The starting design is an antibody Fv set against a winged helix-turn-helix domain-containing protein from Bacillota.

Target sequence (possibly one domain of the protein): LMGALGSNTTAQEKTLLAFKGLTIDLNTYTVHTNKEEISLTGKELELLKFFTSNPGQVFTKTQLFRNVWDDNYIEDDNTVMVHIRKLRKKIEINPSNPKFIQTVWGIGYKFVGEKLED

Starting design: VH: QVQLVQSGAEVKKPGASVKVSCKASGYTFTNYGISWVRQAPGQGIEWMGWINNEYGFANYAQKVQGRVTMTTDRSTSTAYMDLRSLRSDDTAVYYCARLDPDQEDDDPNHFAIDVWGQGTTVTVSS VL: DVVMTQSPLSLPVTLGQPASISCRSSQSLVSFLGINLLNWFQQRPGQSPRRLIYKASNRASGVPDRFSGSGSGTDFTLKISRVEAEDVGFYYCMQNKSSQPTFGGGTKVEIK

The predicted pose of the binder on its target:
Amino acid sequence: LMGALGSNTTAQEKTLLAFKGLTIDLNTYTVHTNKEEISLTGKELELLKFFTSNPGQVFTKTQLFRNVWDDNYIEDDNTVMVHIRKLRKKIEINPSNPKFIQTVWGIGYKFVGEKLED
Amino acid sequence: QVQLVQSGAEVKKPGASVKVSCKASGYTFTNYGISWVRQAPGQGIEWMGWINNEYGFANYAQKVQGRVTMTTDRSTSTAYMDLRSLRSDDTAVYYCARLDPDQEDDDPNHFAIDVWGQGTTVTVSS
Amino acid sequence: DVVMTQSPLSLPVTLGQPASISCRSSQSLVSFLGINLLNWFQQRPGQSPRRLIYKASNRASGVPDRFSGSGSGTDFTLKISRVEAEDVGFYYCMQNKSSQPTFGGGTKVEIK
């Protein structure tokens, strides 16, 4: 739980995911980077939420698609990469040299971040 | 000054194994991968597989799947290709080659060969 | 597998004249960002291959400007504007759009 309010509040899910340089607001579909607030689309948030819930874990494009785009979508080789690129433009200081959403050659992508606790 | 220096020629009998080494220098070994290819006498180039030097994950061509193992030793910046159950049609020059993962398109499956080793001749004959 | 087809298989050329080598792929080699993932390698007699062209049209470092690459999608060409004696050897195209790269069958360039 984040802050003192979490200890006295009914069991509501956390609405903020905080990392060094990146805070994600799951209720407002926004991210905060270096004092900027940036809005995410629904799929951008779902993809980022999946990554940040599994820090350090490497996922293939197919694994990301299956976990973020349910069975109602037709898998396209470009769908995941379009959203990776959109996220990097929004959350990375330099999207061409990403620090949060990293490419793992021959496998896929991973999220790297120092989670802020307490 | 990027160099890949391979081990010397080998002569083997059918059924034996061969292990070819590839020592890298002049760059940060774990920032790149190593691909192995071979070229039979008078033939074109056949890809055998590649290894991600940082994670040790390898991917092998279907034709050699089950007979080949690719490994690395980070402490010596050396890659190895071990081919087992040799047959006469495995006679070839074996090359290691550096894989550059930076293709400017963010796809983890796109990487290019930029530097080649000198080759290792493996002859399989009875 | 992505099949790479080169033509011609043998290309006798006269010194100082142009040469052209074709490479076709069974699938488009265009990446998501519009990059053509096609490479050309030269293998001189008795030597290991060296990279000539990457991303269809970019010359690798140290490659003379008489070498040029062109094409997109499935159809690619390597040109040598004026063939020199040191250009004798084999030329191979290779796709790197898939995690299982494949090579063309090669083209032997020789002086007639």

All structures and binding effects described here are predicted by computation, and none was measured in a laboratory. Residues are numbered sequentially along each chain, not by an antibody scheme. Binder residues carry VH or VL, and the rest belong to the target.

CDR-H3 lies across the middle of the site. VH D106 forms salt bridges with R85 and R88 and a backbone hydrogen bond to Y109, while VH D107 pairs with K61 and rests against M81. VH P108 fits against I107, G108 and Y109, its backbone hydrogen-bonded to that of G106, and VH P101 touches W105.

In CDR-H2, VH W50 covers G106, VH N52 hydrogen-bonds to the W105 backbone, VH Y55 meets V104 and hydrogen-bonds to K110, and VH F57 leans on I107. In CDR-L1, VL F32 lies along the helical residues N78, M81, V82 and R85, and VL L33 also touches R85.

## Trial 1

What happens with VH D106->W, VH D107->T, VH P108->T and VL L33->F?

The variant ranks far worse than the starting design, which remains the incumbent. No reliable placement emerges, so the new contacts are unknown. Tryptophan and threonine cannot replace the charges that paired with R85, R88 and K61, a plausible cost on top of losing the proline.

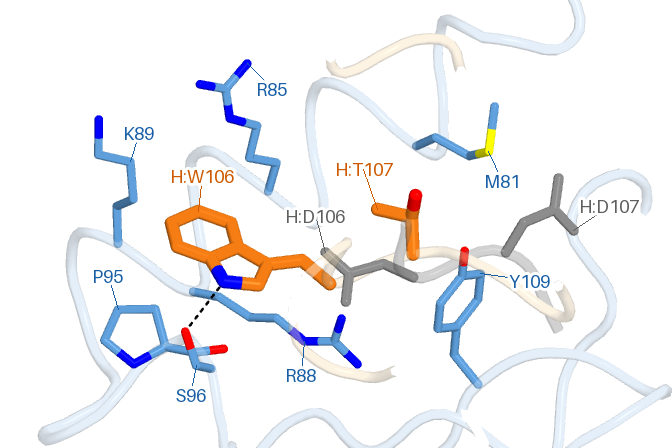
VH D106->W and VH D107->T near target M81, R85, R88 and Y109, with old side chains gray, new ones orange and target residues blue. Dashes in these pictures mark polar contacts in a single prediction; the text follows the consensus of the predictions, so the two can differ.

## Trial 2

How does the design fare with VH N53->P, VH D107->S and VH A112->Y?

It ranks worse than the incumbent, and its position on the target is uncertain. Serine gives up the salt bridge to K61. VH N53 and VH A112 had no lasting target contact, but a rigid proline or bulky tyrosine could reshape their loops, so the blame cannot be assigned.

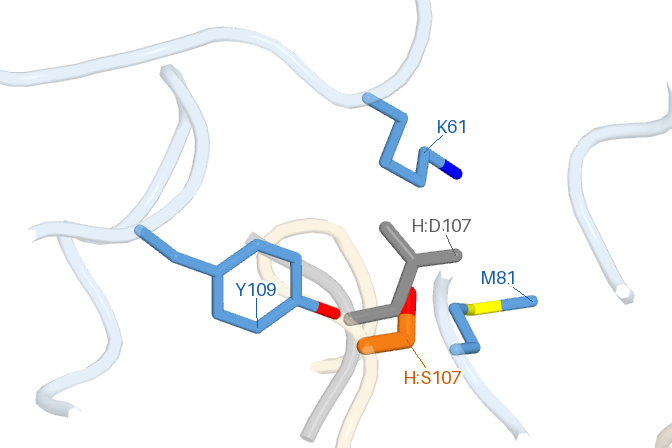
VH D107->S with target K61, M81 and Y109.

## Trial 3

What follows from VH Y55->F, VH P108->T and VL L33->K?

This combination ranks far worse, with no dependable model of the complex. Phenylalanine lacks the hydroxyl for bonding to K110, threonine replaces the ring that fitted against I107, G108 and Y109, and lysine brings positive charge to a position that touched R85. Any of these could contribute.

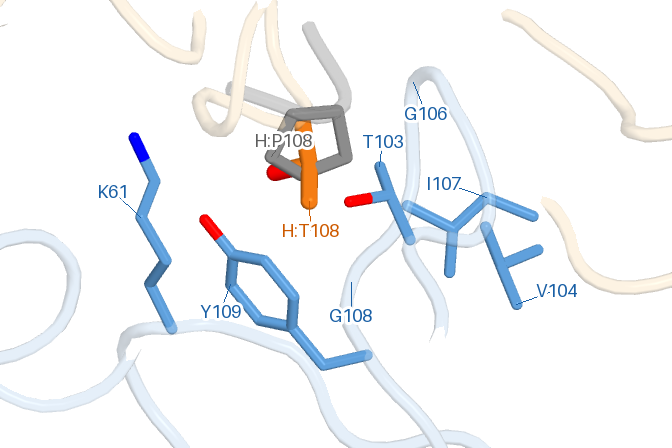
VH P108->T with target G106, I107, G108 and Y109.

## Trial 4

Where do VH F57->W, VH D106->Q, VH D107->Y and VH P108->Y leave the design?

It ranks far worse and cannot be placed with confidence. The aspartates that faced R85, R88 and K61 again become neutral. Larger rings at VH 57 and VH 108 may also crowd the strand around I107.

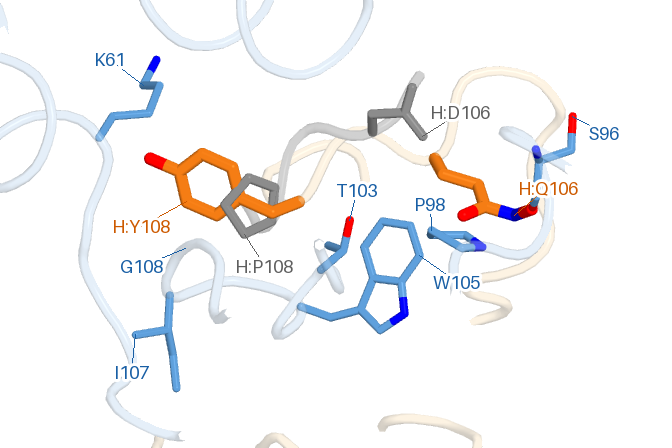
VH P108->Y and VH D106->Q with target K61, T103, W105 and I107.

## Trial 5

What is the effect of VH F57->I, VH D107->V and VH P108->F?

The result ranks far worse, and its contacts are unresolved. Keeping VH D106 is evidently not enough. Valine cannot pair with K61, phenylalanine lacks proline's backbone constraint, and isoleucine changes the surface offered to I107.

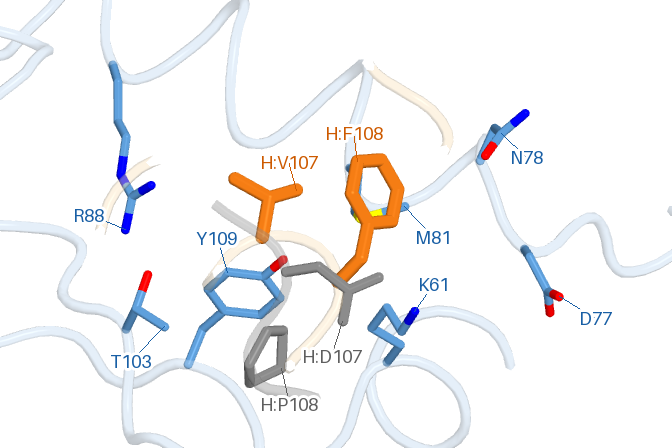
VH P108->F and VH D107->V, laid onto the earlier design's pose, with target K61, M81, T103 and Y109.

## Trial 6

How do VH P101->L, VH D106->R, VH D107->Y and VH N109->L compare with the incumbent?

Together they rank far worse, leaving no trustworthy pose. Arginine puts a positive charge where aspartate met R85 and R88, so repulsion is a reasonable suspicion. The charge that paired with K61 also goes, as does the proline beside W105.

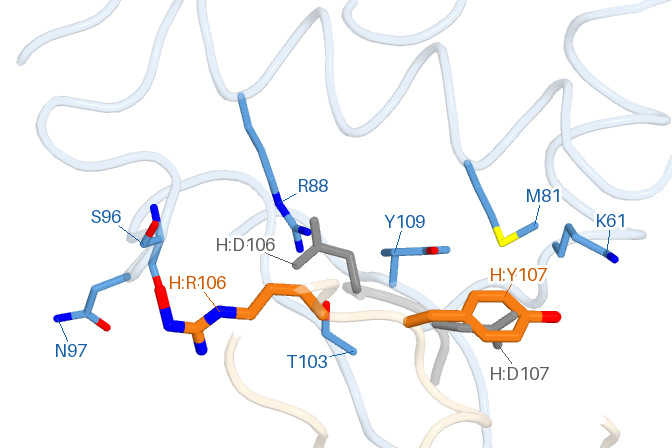
VH D106->R and VH D107->Y with target K61, M81, R88 and Y109.

## Trial 7

What comes of VH N52->Y, VH Y55->M, VH D102->S and VL L33->Y?

This variant also ranks far worse, with no clear docking arrangement, although VH 106 to 108 are intact. The small amide of VH N52 reached the W105 backbone, and tyrosine may be too long for that role. Methionine also forfeits the hydrogen bond to K110, so no single cause is isolated.

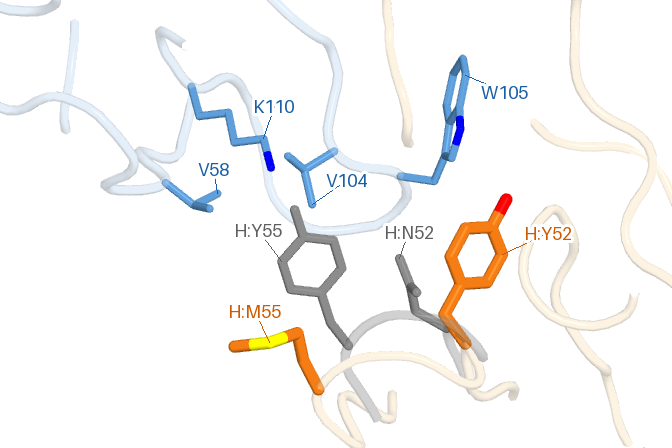
VH N52->Y and VH Y55->M, laid onto the earlier design's pose, with target V58, V104, W105 and K110.

## Trial 8

What do VH F57->Y and VH F111->V do?

The design ranks about the same, and neither substitution is kept. Tyrosine preserves the aromatic contact with I107. VH F111 only grazed G106, whereas valine settles against W105, as VH Q103 now does too. Added contact does not by itself improve the ranking.

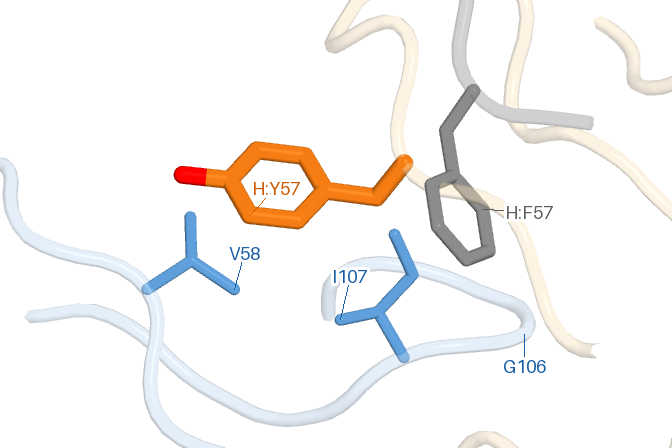
VH F57->Y with target V58, G106 and I107.

## Trial 9

What if VH F57->Y comes with VH D102->M, VH Q103->R and VH N109->D?

This set ranks better and becomes the incumbent. VH N109 only brushed K61 and G106, but aspartate forms a salt bridge with K61. VH Q103 had no stable contact, while the long arginine lies against W105. VH Y57 keeps the I107 contact, and VH 102 still only skims W105. The new charge pair and tryptophan contact are likely contributors, though neither is tested alone.

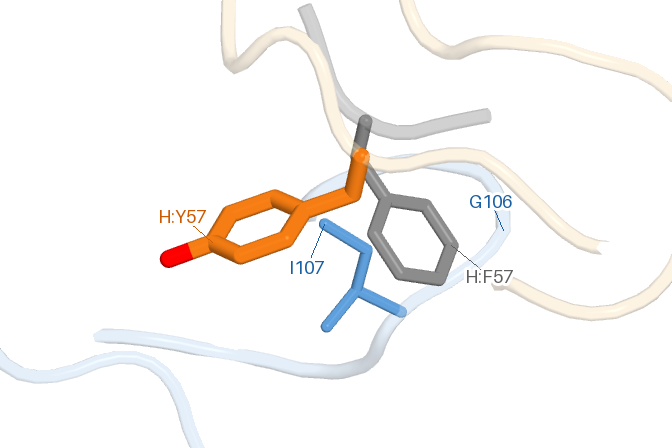
VH F57->Y with target G106 and I107.

## Trial 10

How does this incumbent respond to VH M102->I and VH F111->V?

It ranks far better, and both substitutions are carried forward. VH F111 had no consistent contact here, while valine sits against W105. Isoleucine, like methionine, hardly reaches that residue. Elsewhere VH W50 gains a hydrogen bond to the G106 backbone, and VH D107 shifts its packing from M81 to K61.

The smaller valine may let the loop seat more closely. Since the same substitution was part of an even result in trial 8, any benefit seems to depend on its neighbours, or else the isoleucine matters in ways the contacts do not show.

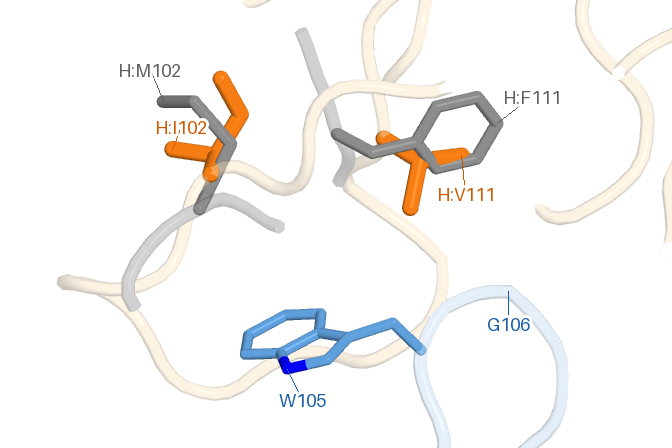
VH F111->V and VH M102->I with target W105 and G106.

## Trial 11

What results from VH N52->Y, VH Y55->V and VH H110->G?

The variant ranks far worse and has no reliable placement. VH N52 touched V104 and bonded to the W105 backbone, and its replacement echoes trial 7. Valine also shortens the side chain facing V104 and K110, while glycine may loosen CDR-H3.

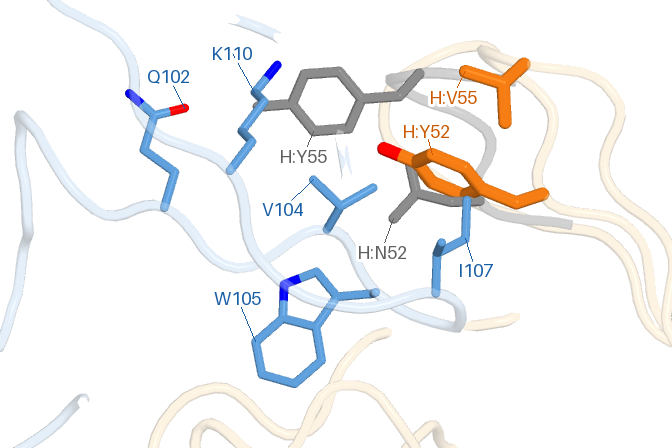
VH N52->Y and VH Y55->V with target V104, W105 and K110.

## Trial 12

Where does the pair VH Y55->F and VL V30->L land?

It ranks about level with the incumbent, which stays. Phenylalanine rests on V104 and K110 as tyrosine did, suggesting that the hydroxyl is dispensable here. Neither residue at VL 30 holds a target contact.

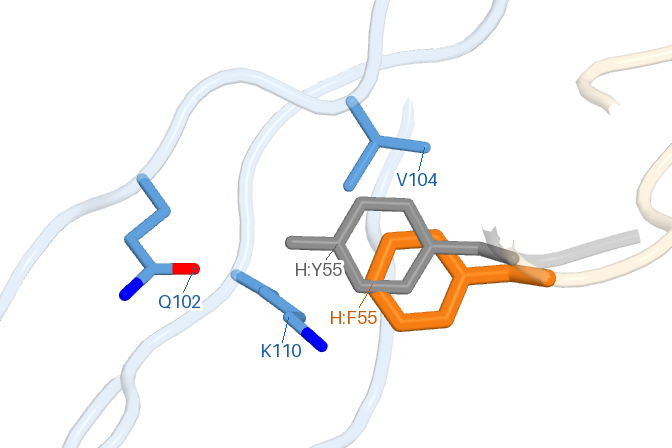
VH Y55->F with target Q102, V104 and K110.

## Trial 13

What about VH Y55->L, VH D106->P and VH D107->A?

These rank far worse, and the complex is too uncertain to read. Proline and alanine cannot form the salt bridges to R85, R88 and K61. That loss is a likelier cause than the change beside V104, and VH D109 apparently cannot make up for it.

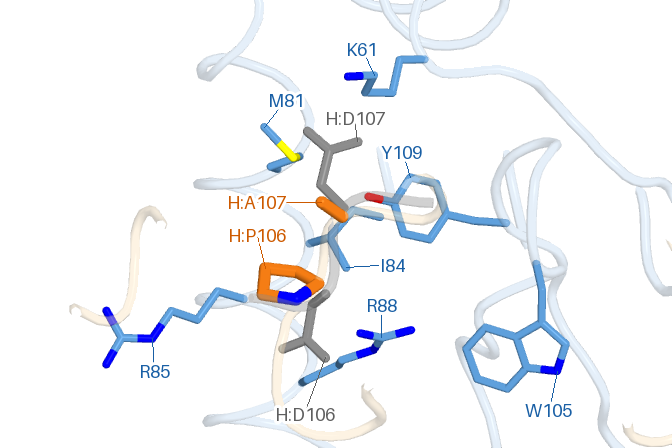
VH D106->P and VH D107->A with target K61, M81, R85, R88 and Y109.

## Trial 14

How does VH Y55->V fare alongside VH P108->N?

The pair ranks far worse, with no settled pose, even though every acidic residue remains. VH P108 nestled among K61, I107, G108 and Y109 and bonded to the G106 backbone. A flexible, polar asparagine may lose both that fit and the loop's shape, though this trial alone cannot clear the valine.

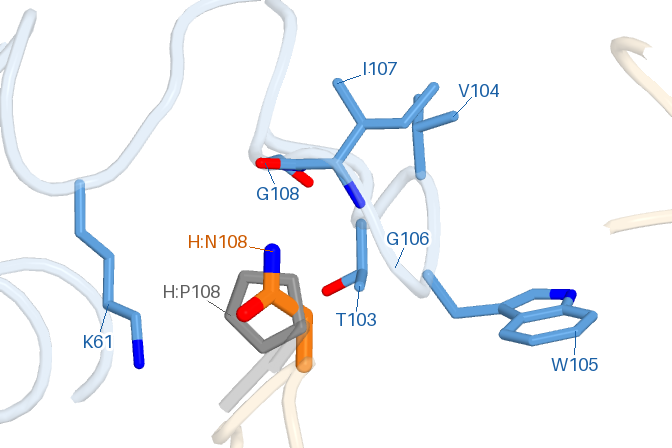
VH P108->N with target K61, G106, I107 and G108.

## Trial 15

And how does VH Y55->V fare alongside VH N59->D?

This pair ranks about the same as the incumbent and is not adopted. Valine only grazes V104 and K110, where tyrosine lay against them, and VH 59 stays marginal near I107. The ring at VH 55 thus appears optional, which points to VH P108->N as the main problem in trial 14, and to VH N52->Y or VH H110->G in trial 11.

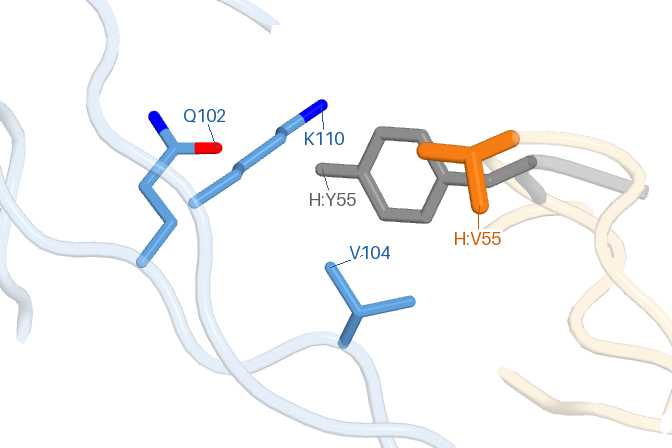
VH Y55->V with target Q102, V104 and K110.

## Trial 16

What is the outcome of VH I102->D, VH D106->P, VH D109->N and VL S99->I?

The design ranks far worse, and here the new contacts can be read. VH P106 keeps the backbone hydrogen bond to Y109 but loses the salt bridges to R85 and R88, and VH N109 merely brushes K61 and G106. VH D102 loses a faint touch on W105, while VL I99 gains one on G106.

Elsewhere, VH D107 regains M81, but VH W50 loses its bond to G106, VH Y57 its contact with V58, and VH R103 its contact with W105. The missing charge pairs probably account for part of this broad decline.

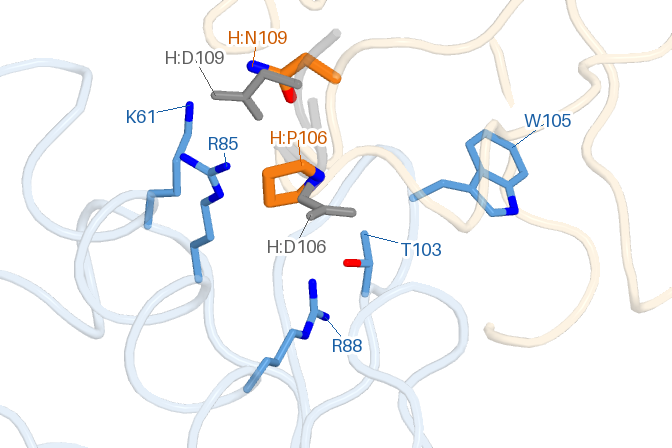
VH D106->P and VH D109->N with target K61, R85 and R88.

## Trial 17

What changes with VH Y55->F, VH R103->K and VH A112->S?

The variant ranks better and replaces the incumbent. Phenylalanine keeps V104 and K110, lysine keeps W105, and VH 112 still has no steady contact. The one addition is VH P108 meeting T103. Because VH Y55->F was part of an even result in trial 12, the other substitutions may be subtly adjusting CDR-H3, but the contacts do not settle the cause.

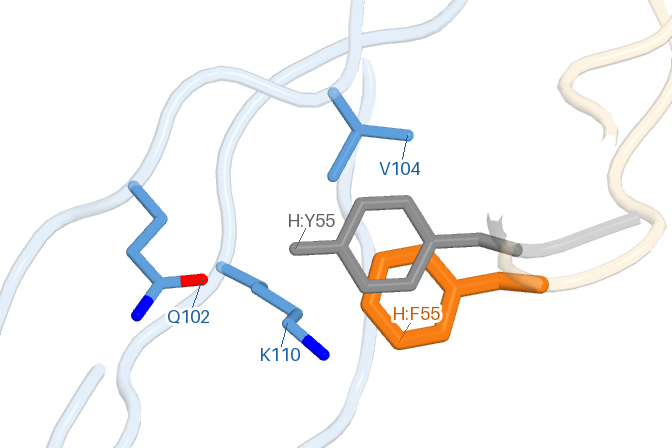
VH Y55->F with target Q102, V104 and K110.

## The final design

The design from trial 17 is the overall best. It ranks far better than the start and has a confidently predicted interface. Its net substitutions, all in VH, are Y55->F, F57->Y, D102->I, Q103->K, N109->D, F111->V and A112->S.

Final design: VH: QVQLVQSGAEVKKPGASVKVSCKASGYTFTNYGISWVRQAPGQGIEWMGWINNEFGYANYAQKVQGRVTMTTDRSTSTAYMDLRSLRSDDTAVYYCARLDPIKEDDDPDHVSIDVWGQGTTVTVSS VL: DVVMTQSPLSLPVTLGQPASISCRSSQSLVSFLGINLLNWFQQRPGQSPRRLIYKASNRASGVPDRFSGSGSGTDFTLKISRVEAEDVGFYYCMQNKSSQPTFGGGTKVEIK

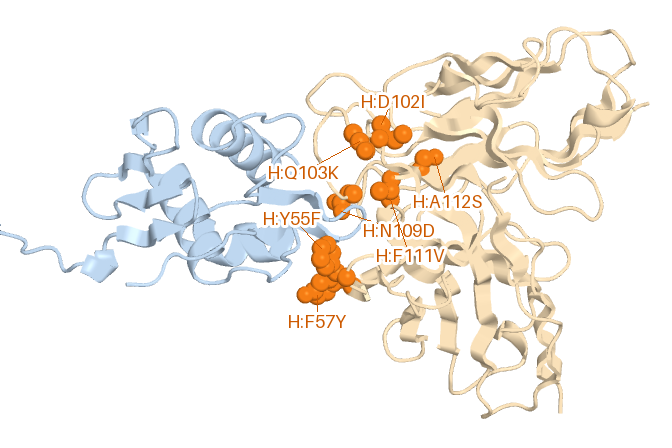
The whole final complex, with the target pale blue, the binder pale orange and side chains that differ from the start as orange spheres.

## What this target wants

The predictions favor an acidic CDR-H3 facing the target's basic residues: VH D106 for R85 and R88, and VH D107 and VH D109 for K61. Between them they favor proline at VH 108, fitted against the strand from I107 to Y109.

Around W105, the favored arrangement is VH P101, a long basic side chain at VH 103, and a compact valine at VH 111 accompanied by isoleucine at VH 102. VH N52 and VH W50 hydrogen-bond to the backbone of W105 and G106. Aromatic rings cover the flanks, with VH Y57 on V58 and I107, and VL F32 on N78, M81 and V82, although VL F32 and VH W50 are never varied. VH 55 is more forgiving, accepting tyrosine, phenylalanine or valine.

The predictions argue against neutralizing or reversing the charges at VH 106 and VH 107, replacing VH P108, or putting a bulky ring at VH 52. Each warning is inferred from combined substitutions, but every variant carrying one of these changes ranks worse than its incumbent.